# Side-chain substitutions in a minibinder against TusB

An exposed strand edge beside a helical surface poses a double chemical problem: a binder must satisfy backbone hydrogen bonds while fitting its side chains among nonpolar and charged neighbours. The target here, the sulfurtransferase complex subunit TusB from Methanobacteriaceae, presented such a site.

Target sequence: MHVGFILTKTPSEEGFNTFLKFLKIYLGNTEVSIYLIGNGVYCFRSGHYVSEIIIEMLNDPNNSINMYVCRDDLKARGLTVDVFVNNVEQFITYDELVRDIMENIDQVLSF

Starting binder, 69 residues: RRIKIFIFELDYDEDDGELELDDDMFLILIRALFKYLGKSVTRETIYKFKDKNIKVKIEDNFLIVIMKK

The predicted pose of the binder on its target:
Amino acid sequence: MHVGFILTKTPSEEGFNTFLKFLKIYLGNTEVSIYLIGNGVYCFRSGHYVSEIIIEMLNDPNNSINMYVCRDDLKARGLTVDVFVNNVEQFITYDELVRDIMENIDQVLSF
Amino acid sequence: RRIKIFIFELDYDEDDGELELDDDMFLILIRALFKYLGKSVTRETIYKFKDKNIKVKIEDNFLIVIMKK
Repeated sequence: MHVGFILTKTPSEEGFNTFLKFLKIYLGNTEVSIYLIGNGVYCFRSGHYVSEIIIEMLNDPNNSINMYVCRDDLKARGLTVDVFVNNVEQFITYDELVRDIMENIDQVLSF
Repeated sequence: RRIKIFIFELDYDEDDGELELDDDMFLILIRALFKYLGKSVTRETIYKFKDKNIKVKIEDNFLIVIMKK
């Protein structure tokens, strides 16, 4: 089973906490993809204290987590992919995002 | 053959106690999804959308779009 999470909100917003709760439920038994768009591109940056949570999950060999970010949403906020605590692949358009999900993902949760 | 599910967390409006799709980014995603499916929706029509291959419902604080292939 392959589940996708779309993050649209910053780590200070309530939706991020809900995202973390669902992420912990799916980890260990499920392949996970995380898509960062909009203000969600602020998540998982180096030096941010909530990023410690994702680092722990990434270091667990039982977990399979892939991360993707919208290039234009990064650029609009003056960010580059180097800000993230892990390797993050870039995509360009939301149509590209939907296509990837429809081809590869069984369930998508958006926060 | 396969079932796809999109789930969107709705914001609870403490002033009137209703769950609403107020997030502009979610609306953009929903429009991109329905564009892929060859359909169109608005904020006002998404909750009542009906199609033989697409079901939209609300459970708890989530908007759920269920699709068959």

All structures and outcomes described here were computational predictions, and none was tested experimentally.

Initially, the binder's first strand paired with target Val108 and Ser110, while its first helix lay against a surface including target Ile37, Tyr94 and Val98. Each candidate introduced substitutions into the working design, the best binder up to that point.

## Asp23Asn and Ala32Lys

Changing aspartate 23 to asparagine and alanine 32 to lysine was predicted to be beneficial. Binder residue 23 exchanged a salt bridge with target Lys9 for a hydrogen bond to Thr8. Where alanine had scarcely reached the target, lysine lay against its Tyr94 and Val98 and took over the salt bridge to Asp95 from binder Lys35. Binder Leu33 also gained contact with target Ile101 and Met102.

Lysine's hydrocarbon stem and charged tip plausibly suited a nonpolar patch with an acidic rim, although neither substitution was tested alone. Both were carried forward.

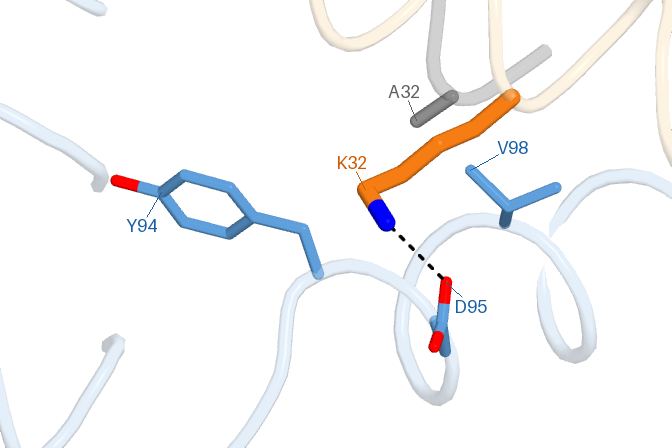
Alanine 32 to lysine near target Tyr94, Asp95 and Val98, with the old side chain gray, the new one orange and target residues blue. Dashes in these pictures mark polar contacts in a single prediction; some don't hold up in repeat predictions, and the text doesn't count them.

## Ile5Leu and Leu33Asp

The candidate with isoleucine 5 to leucine and leucine 33 to aspartate underperformed severely in silico and was discarded. It could not be placed reliably on the target. Binder Ile5 had bonded through its backbone, as leucine also could, so the likelier cause was a charge facing the target's nonpolar Ile101 and Met102.

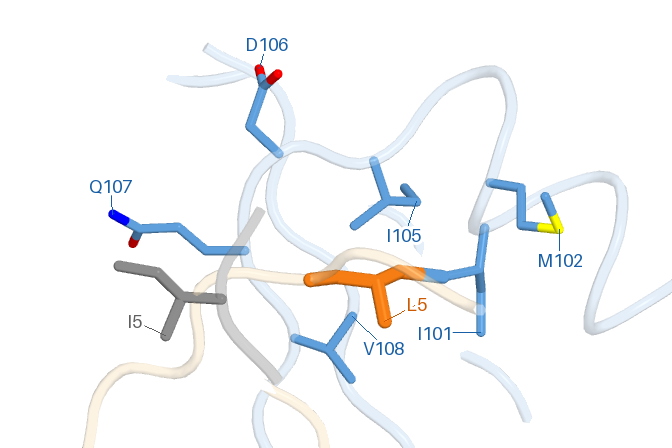
Isoleucine 5 to leucine near target Asp106, Gln107 and Val108.

## Leu33Val and Tyr36Phe

Substituting leucine 33 to valine and tyrosine 36 to phenylalanine was predicted to be neutral. Valine touched target Val98 instead of Ile101 and kept Met102, while phenylalanine preserved tyrosine's packing against target Val98 and Met102. The hydroxyl therefore appeared dispensable, but neither substitution was retained.

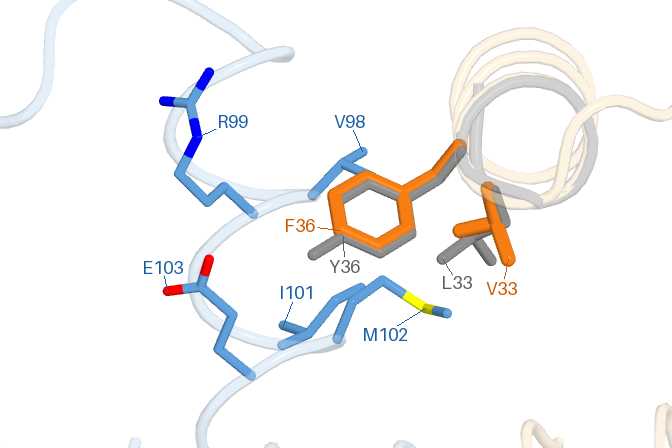
Leucine 33 to valine and tyrosine 36 to phenylalanine near target Val98, Ile101 and Met102.

## Glu9Leu and Lys69Val

With glutamate 9 to leucine and lysine 69 to valine, the modelled interaction became stronger. Leucine gave up a salt bridge to target Lys9 but kept the backbone bond to Ser110 and the packing against Phe111. Valine grazed target Met102, whereas lysine had made no lasting contact. New salt bridges joined binder Asp22 to target Lys9 and binder Arg2 to target Asp106.

A nonpolar neighbour may have suited the target's Phe111 ring, with another acid compensating for the lost glutamate. Both substitutions entered the working design, their separate contributions unresolved.

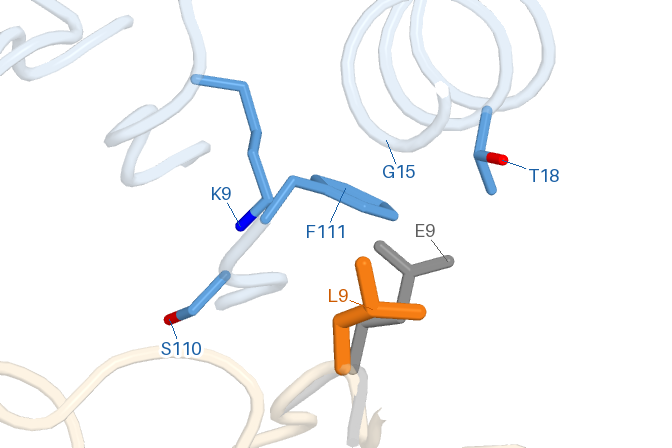
Glutamate 9 to leucine near target Lys9, Ser110 and Phe111.

## Arg2Met and Leu33Glu

Arginine 2 to methionine with leucine 33 to glutamate was predicted to be strongly deleterious and was rejected. No dependable complex emerged. The pair removed the arginine that had bridged to target Asp106 and again put an acid where leucine had met target Ile101 and Met102, presumably a costly place to bury charge.

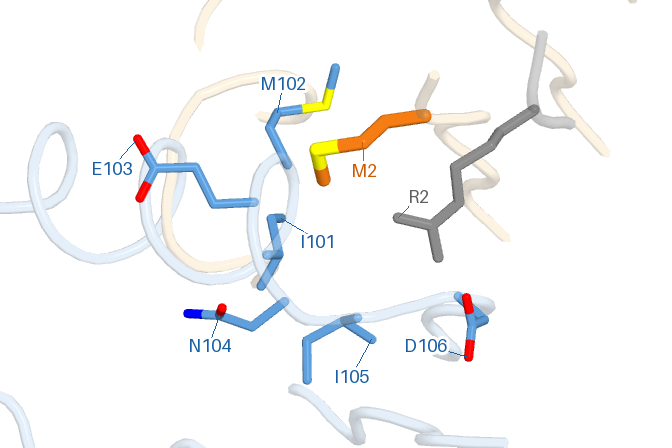
Arginine 2 to methionine, superimposed on the earlier design's pose, near target Glu103, Ile105 and Asp106.

## Lys4Tyr and Leu33Met

The modelled interaction weakened on changing lysine 4 to tyrosine and leucine 33 to methionine, and neither was kept. Tyrosine preserved the hydrogen bond to the backbone of target Met102 but lost that to Ile105. Methionine rested on target Val98 instead of Ile101 and Met102, and binder Leu9 lost target Phe111. New hydrogen bonds from binder Arg2 to the target backbone apparently did not compensate.

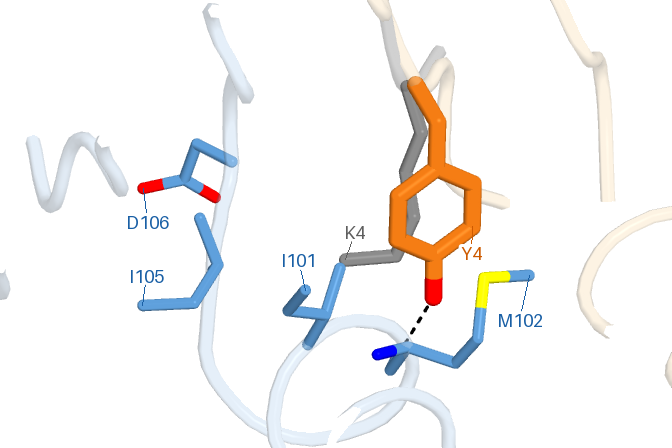
Lysine 4 to tyrosine near target Met102 and Ile105.

## Arg1Ser and Met25Gln

The candidate carrying arginine 1 to serine and methionine 25 to glutamine outperformed the working design in silico and replaced it. Binder residue 1 had no stable target contact in either form. Glutamine retained methionine's packing against target Ile37 and Tyr94 but lost Gly38, while binder Ile28 and Leu29 gained target Tyr94 and Leu97, respectively. The helix may have settled more favourably, although the substituted residues' own contacts did not explain the gain.

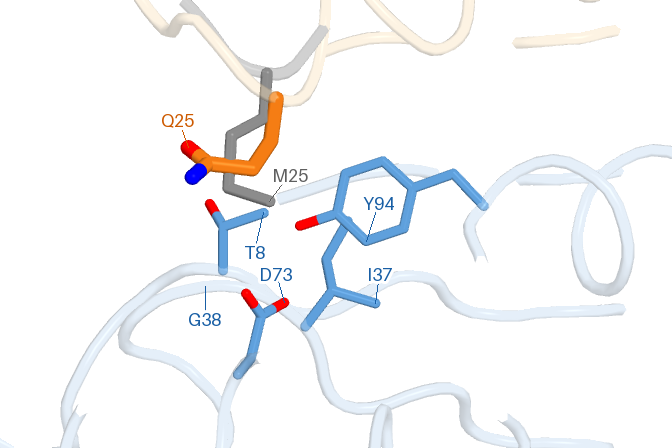
Methionine 25 to glutamine near target Ile37, Gly38 and Tyr94.

## Ile5Thr and Asp16Glu

Isoleucine 5 to threonine with aspartate 16 to glutamate was predicted to be harmless, but was not adopted. Threonine, also branched and well suited to strands, maintained the backbone bond to target Val108. Neither acid at binder position 16 engaged the target steadily.

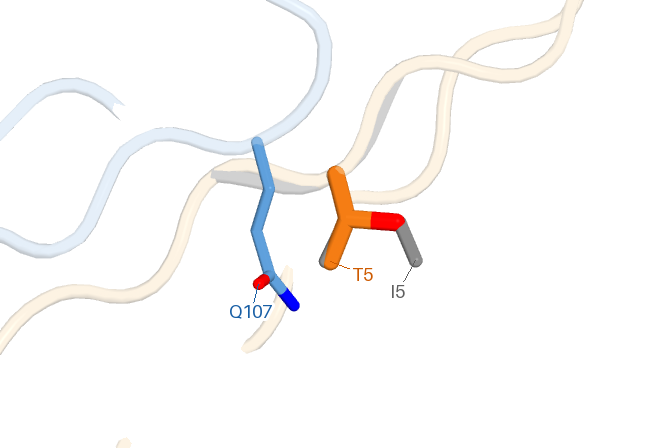
Isoleucine 5 to threonine near target Gln107.

## Ile3Lys and Tyr36Met

Changing isoleucine 3 to lysine and tyrosine 36 to methionine was predicted to be very harmful, so the working design stood. The binder's placement became uncertain. Previously, its Ile3 had only brushed target Asp106, while its Tyr36 had rested on target Met102. Given the tolerance of phenylalanine, losing the ring may have mattered, but the new lysine could equally have been responsible.

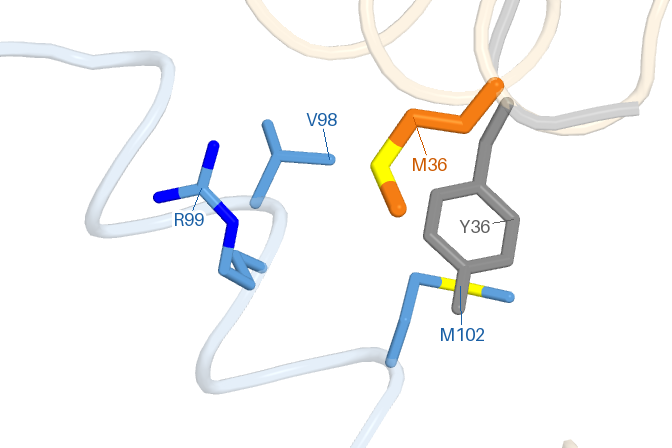
Tyrosine 36 to methionine near target Val98, Arg99 and Met102.

## Phe8Leu and Ile28Met

Phenylalanine 8 to leucine and isoleucine 28 to methionine together made the modelled interaction much weaker and were dropped. The new residues still met target Ser110 and Tyr94, respectively, but binder Lys32 lost target Val98 and binder Leu33 lost target Ile101. This suggested a shifted helix, without fully explaining so large a decline.

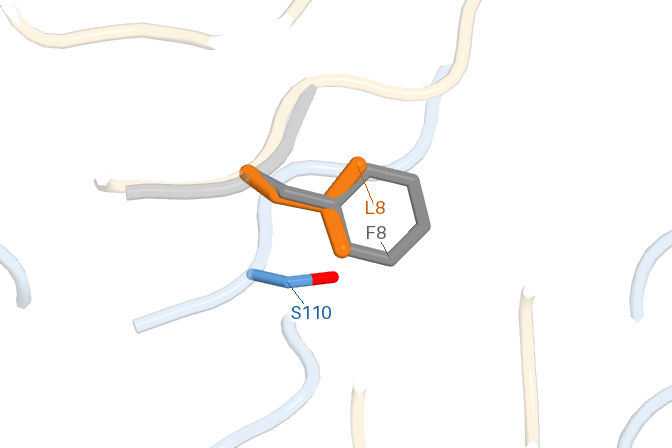
Phenylalanine 8 to leucine near target Ser110.

## Leu33Phe and Tyr36Trp

With leucine 33 to phenylalanine and tyrosine 36 to tryptophan, the candidate greatly underperformed in silico and was set aside. No credible bound arrangement was found. Both original side chains had touched target Met102, so enlarging them together may have overcrowded that surface.

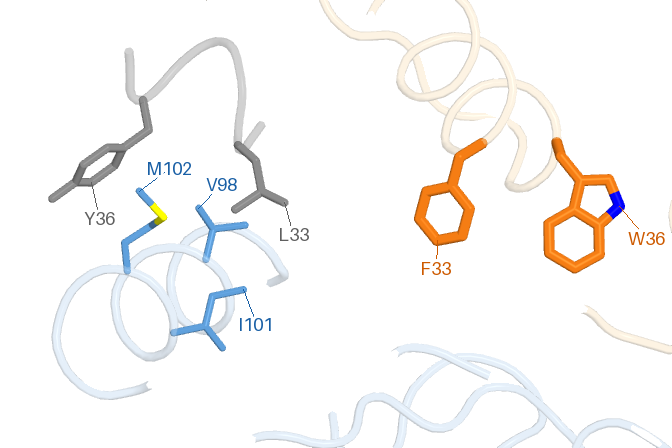
Leucine 33 to phenylalanine and tyrosine 36 to tryptophan, superimposed on the earlier design's pose, near target Val98, Ile101 and Met102.

## Ile5Val and Phe26Trp

A strongly deleterious effect was predicted for isoleucine 5 to valine with phenylalanine 26 to tryptophan, and neither was retained. Valine kept the backbone bond to target Val108. Tryptophan added target Ile6 to the existing contacts with Thr8, Ser110 and Phe111, but binder Phe62 lost its contact with that phenylalanine. The larger ring may have disturbed neighbouring packing, though its effect was not isolated.

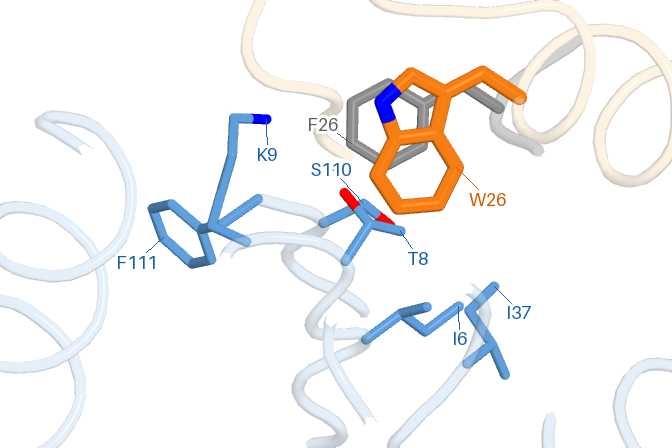
Phenylalanine 26 to tryptophan near target Ile6, Thr8, Ser110 and Phe111.

## Phe8Leu and Leu9Arg

Changing phenylalanine 8 to leucine and leucine 9 to arginine sharply weakened the modelled interaction, and the pair was rejected. The new leucine made only marginal contact with target Ser110. Arginine kept the backbone bond but lost target Phe111 and brought positive charge near target Lys9. Repulsion was plausible, although the substitution at position 8 had already featured in another large decline.

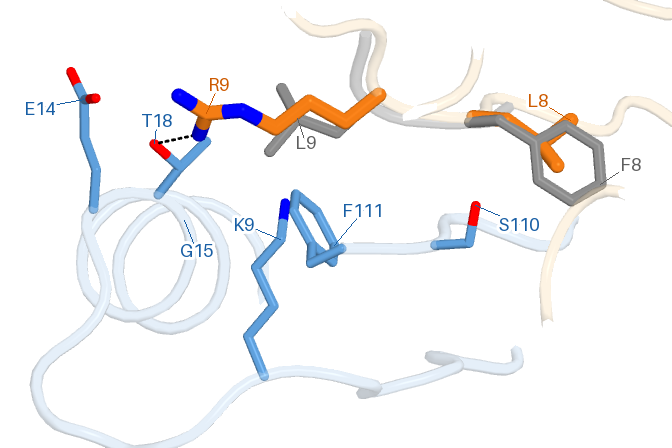
Phenylalanine 8 to leucine and leucine 9 to arginine near target Lys9, Ser110 and Phe111.

## Asn23Asp and Val65Ile

Asparagine 23 to aspartate with valine 65 to isoleucine was predicted to be neutral, leaving the working design unchanged. Aspartate kept the hydrogen bond to target Thr8 and added packing there, while binder residue 65 remained without a steady partner. This tolerated reversal hinted that binder Lys32 had mattered more in the first candidate.

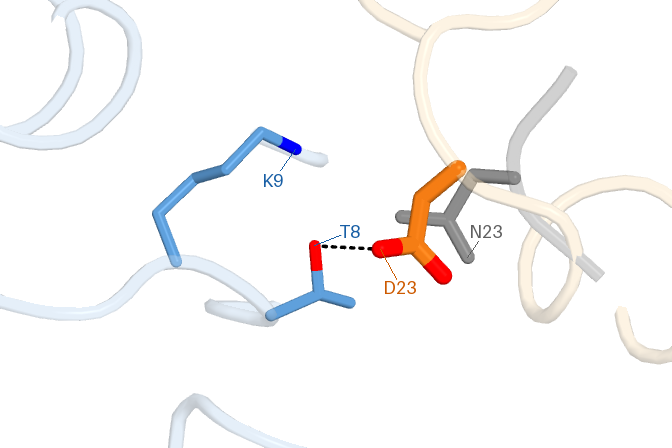
Asparagine 23 to aspartate near target Thr8 and Lys9.

## Leu9Tyr and Lys32Glu

The candidate combining leucine 9 to tyrosine and lysine 32 to glutamate underperformed in silico and was not kept. Tyrosine added a hydrogen bond to target Glu14 and packing against Glu14, Gly15 and Thr18. Glutamate still lay against target Tyr94 and Val98 but forfeited the salt bridge to Asp95. Placing two acids together may have outweighed tyrosine's broader contact.

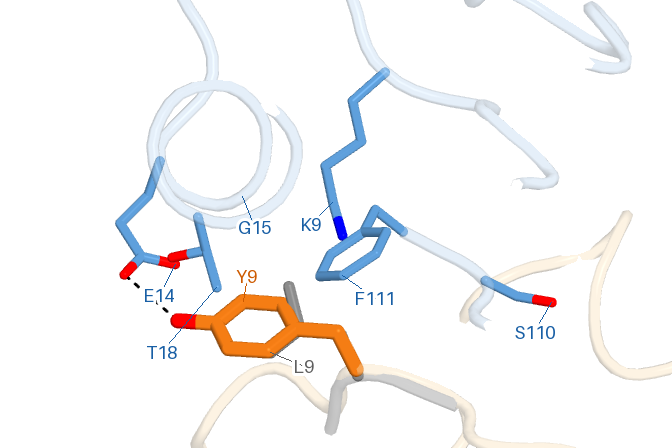
Leucine 9 to tyrosine near target Glu14, Gly15, Thr18 and Phe111.

## Ile3Leu and Phe62Gln

Isoleucine 3 to leucine with phenylalanine 62 to glutamine was predicted to be highly deleterious and was discarded. The complex could not be modelled with confidence. Binder Ile3 had hardly reached target Asp106, whereas binder Phe62 had nestled against target Phe22 and Phe111, making lost aromatic packing the more plausible cause.

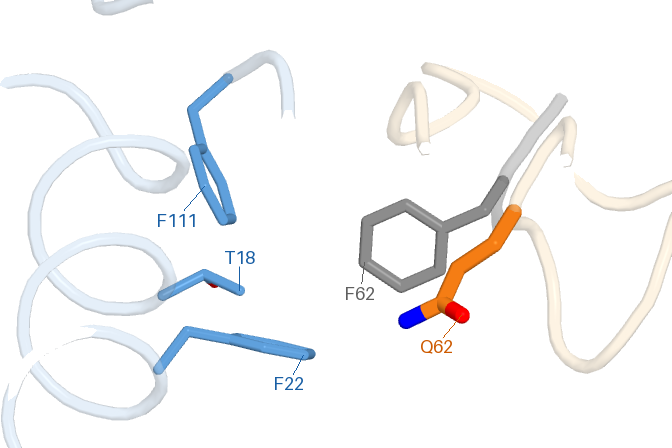
Phenylalanine 62 to glutamine near target Thr18, Phe22 and Phe111.

## The resulting design and the preferences of the site

The seventh candidate was the best overall, with a confidently predicted interface, and it far outperformed the starting binder in silico. It carried arginine 1 to serine, glutamate 9 to leucine, aspartate 23 to asparagine, methionine 25 to glutamine, alanine 32 to lysine and lysine 69 to valine.

Final sequence: SRIKIFIFLLDYDEDDGELELDNDQFLILIRKLFKYLGKSVTRETIYKFKDKNIKVKIEDNFLIVIMKV

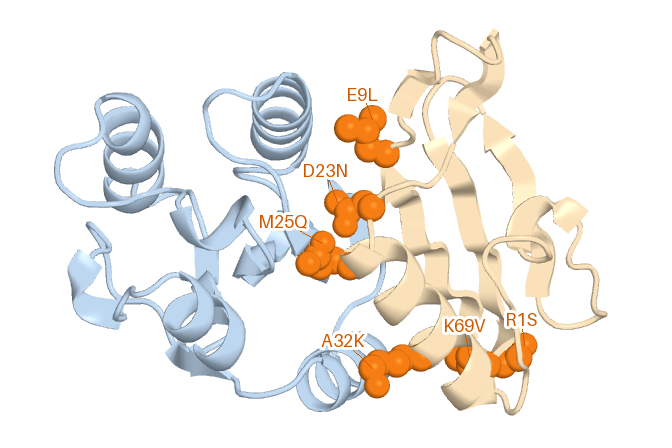
The final complex, with the target pale blue, the binder pale orange and side chains differing from the start as orange spheres.

The predictions favoured a binder strand whose residues 5, 7 and 9 paired with the backbone of target Val108 and Ser110. Along it, binder Lys4 bonded to the target backbone, Phe6 covered target Ile101 and Met102, and Phe8 lay against target Ser110. Around target Phe111, they favoured leucine at binder position 9 and phenylalanines at 26 and 62. On the binder helix, they favoured lysine at 32 beside target Asp95, a compact branched hydrocarbon at 33 and a single aromatic ring at 36, with polar residues accommodated at 23 and 25.

Although every comparison involved paired substitutions, the predictions argued against acids at binder positions 32 and 33, arginine at 9, loss of the rings at 8, 36 or 62, and added bulk at 26 or at 33 and 36 together.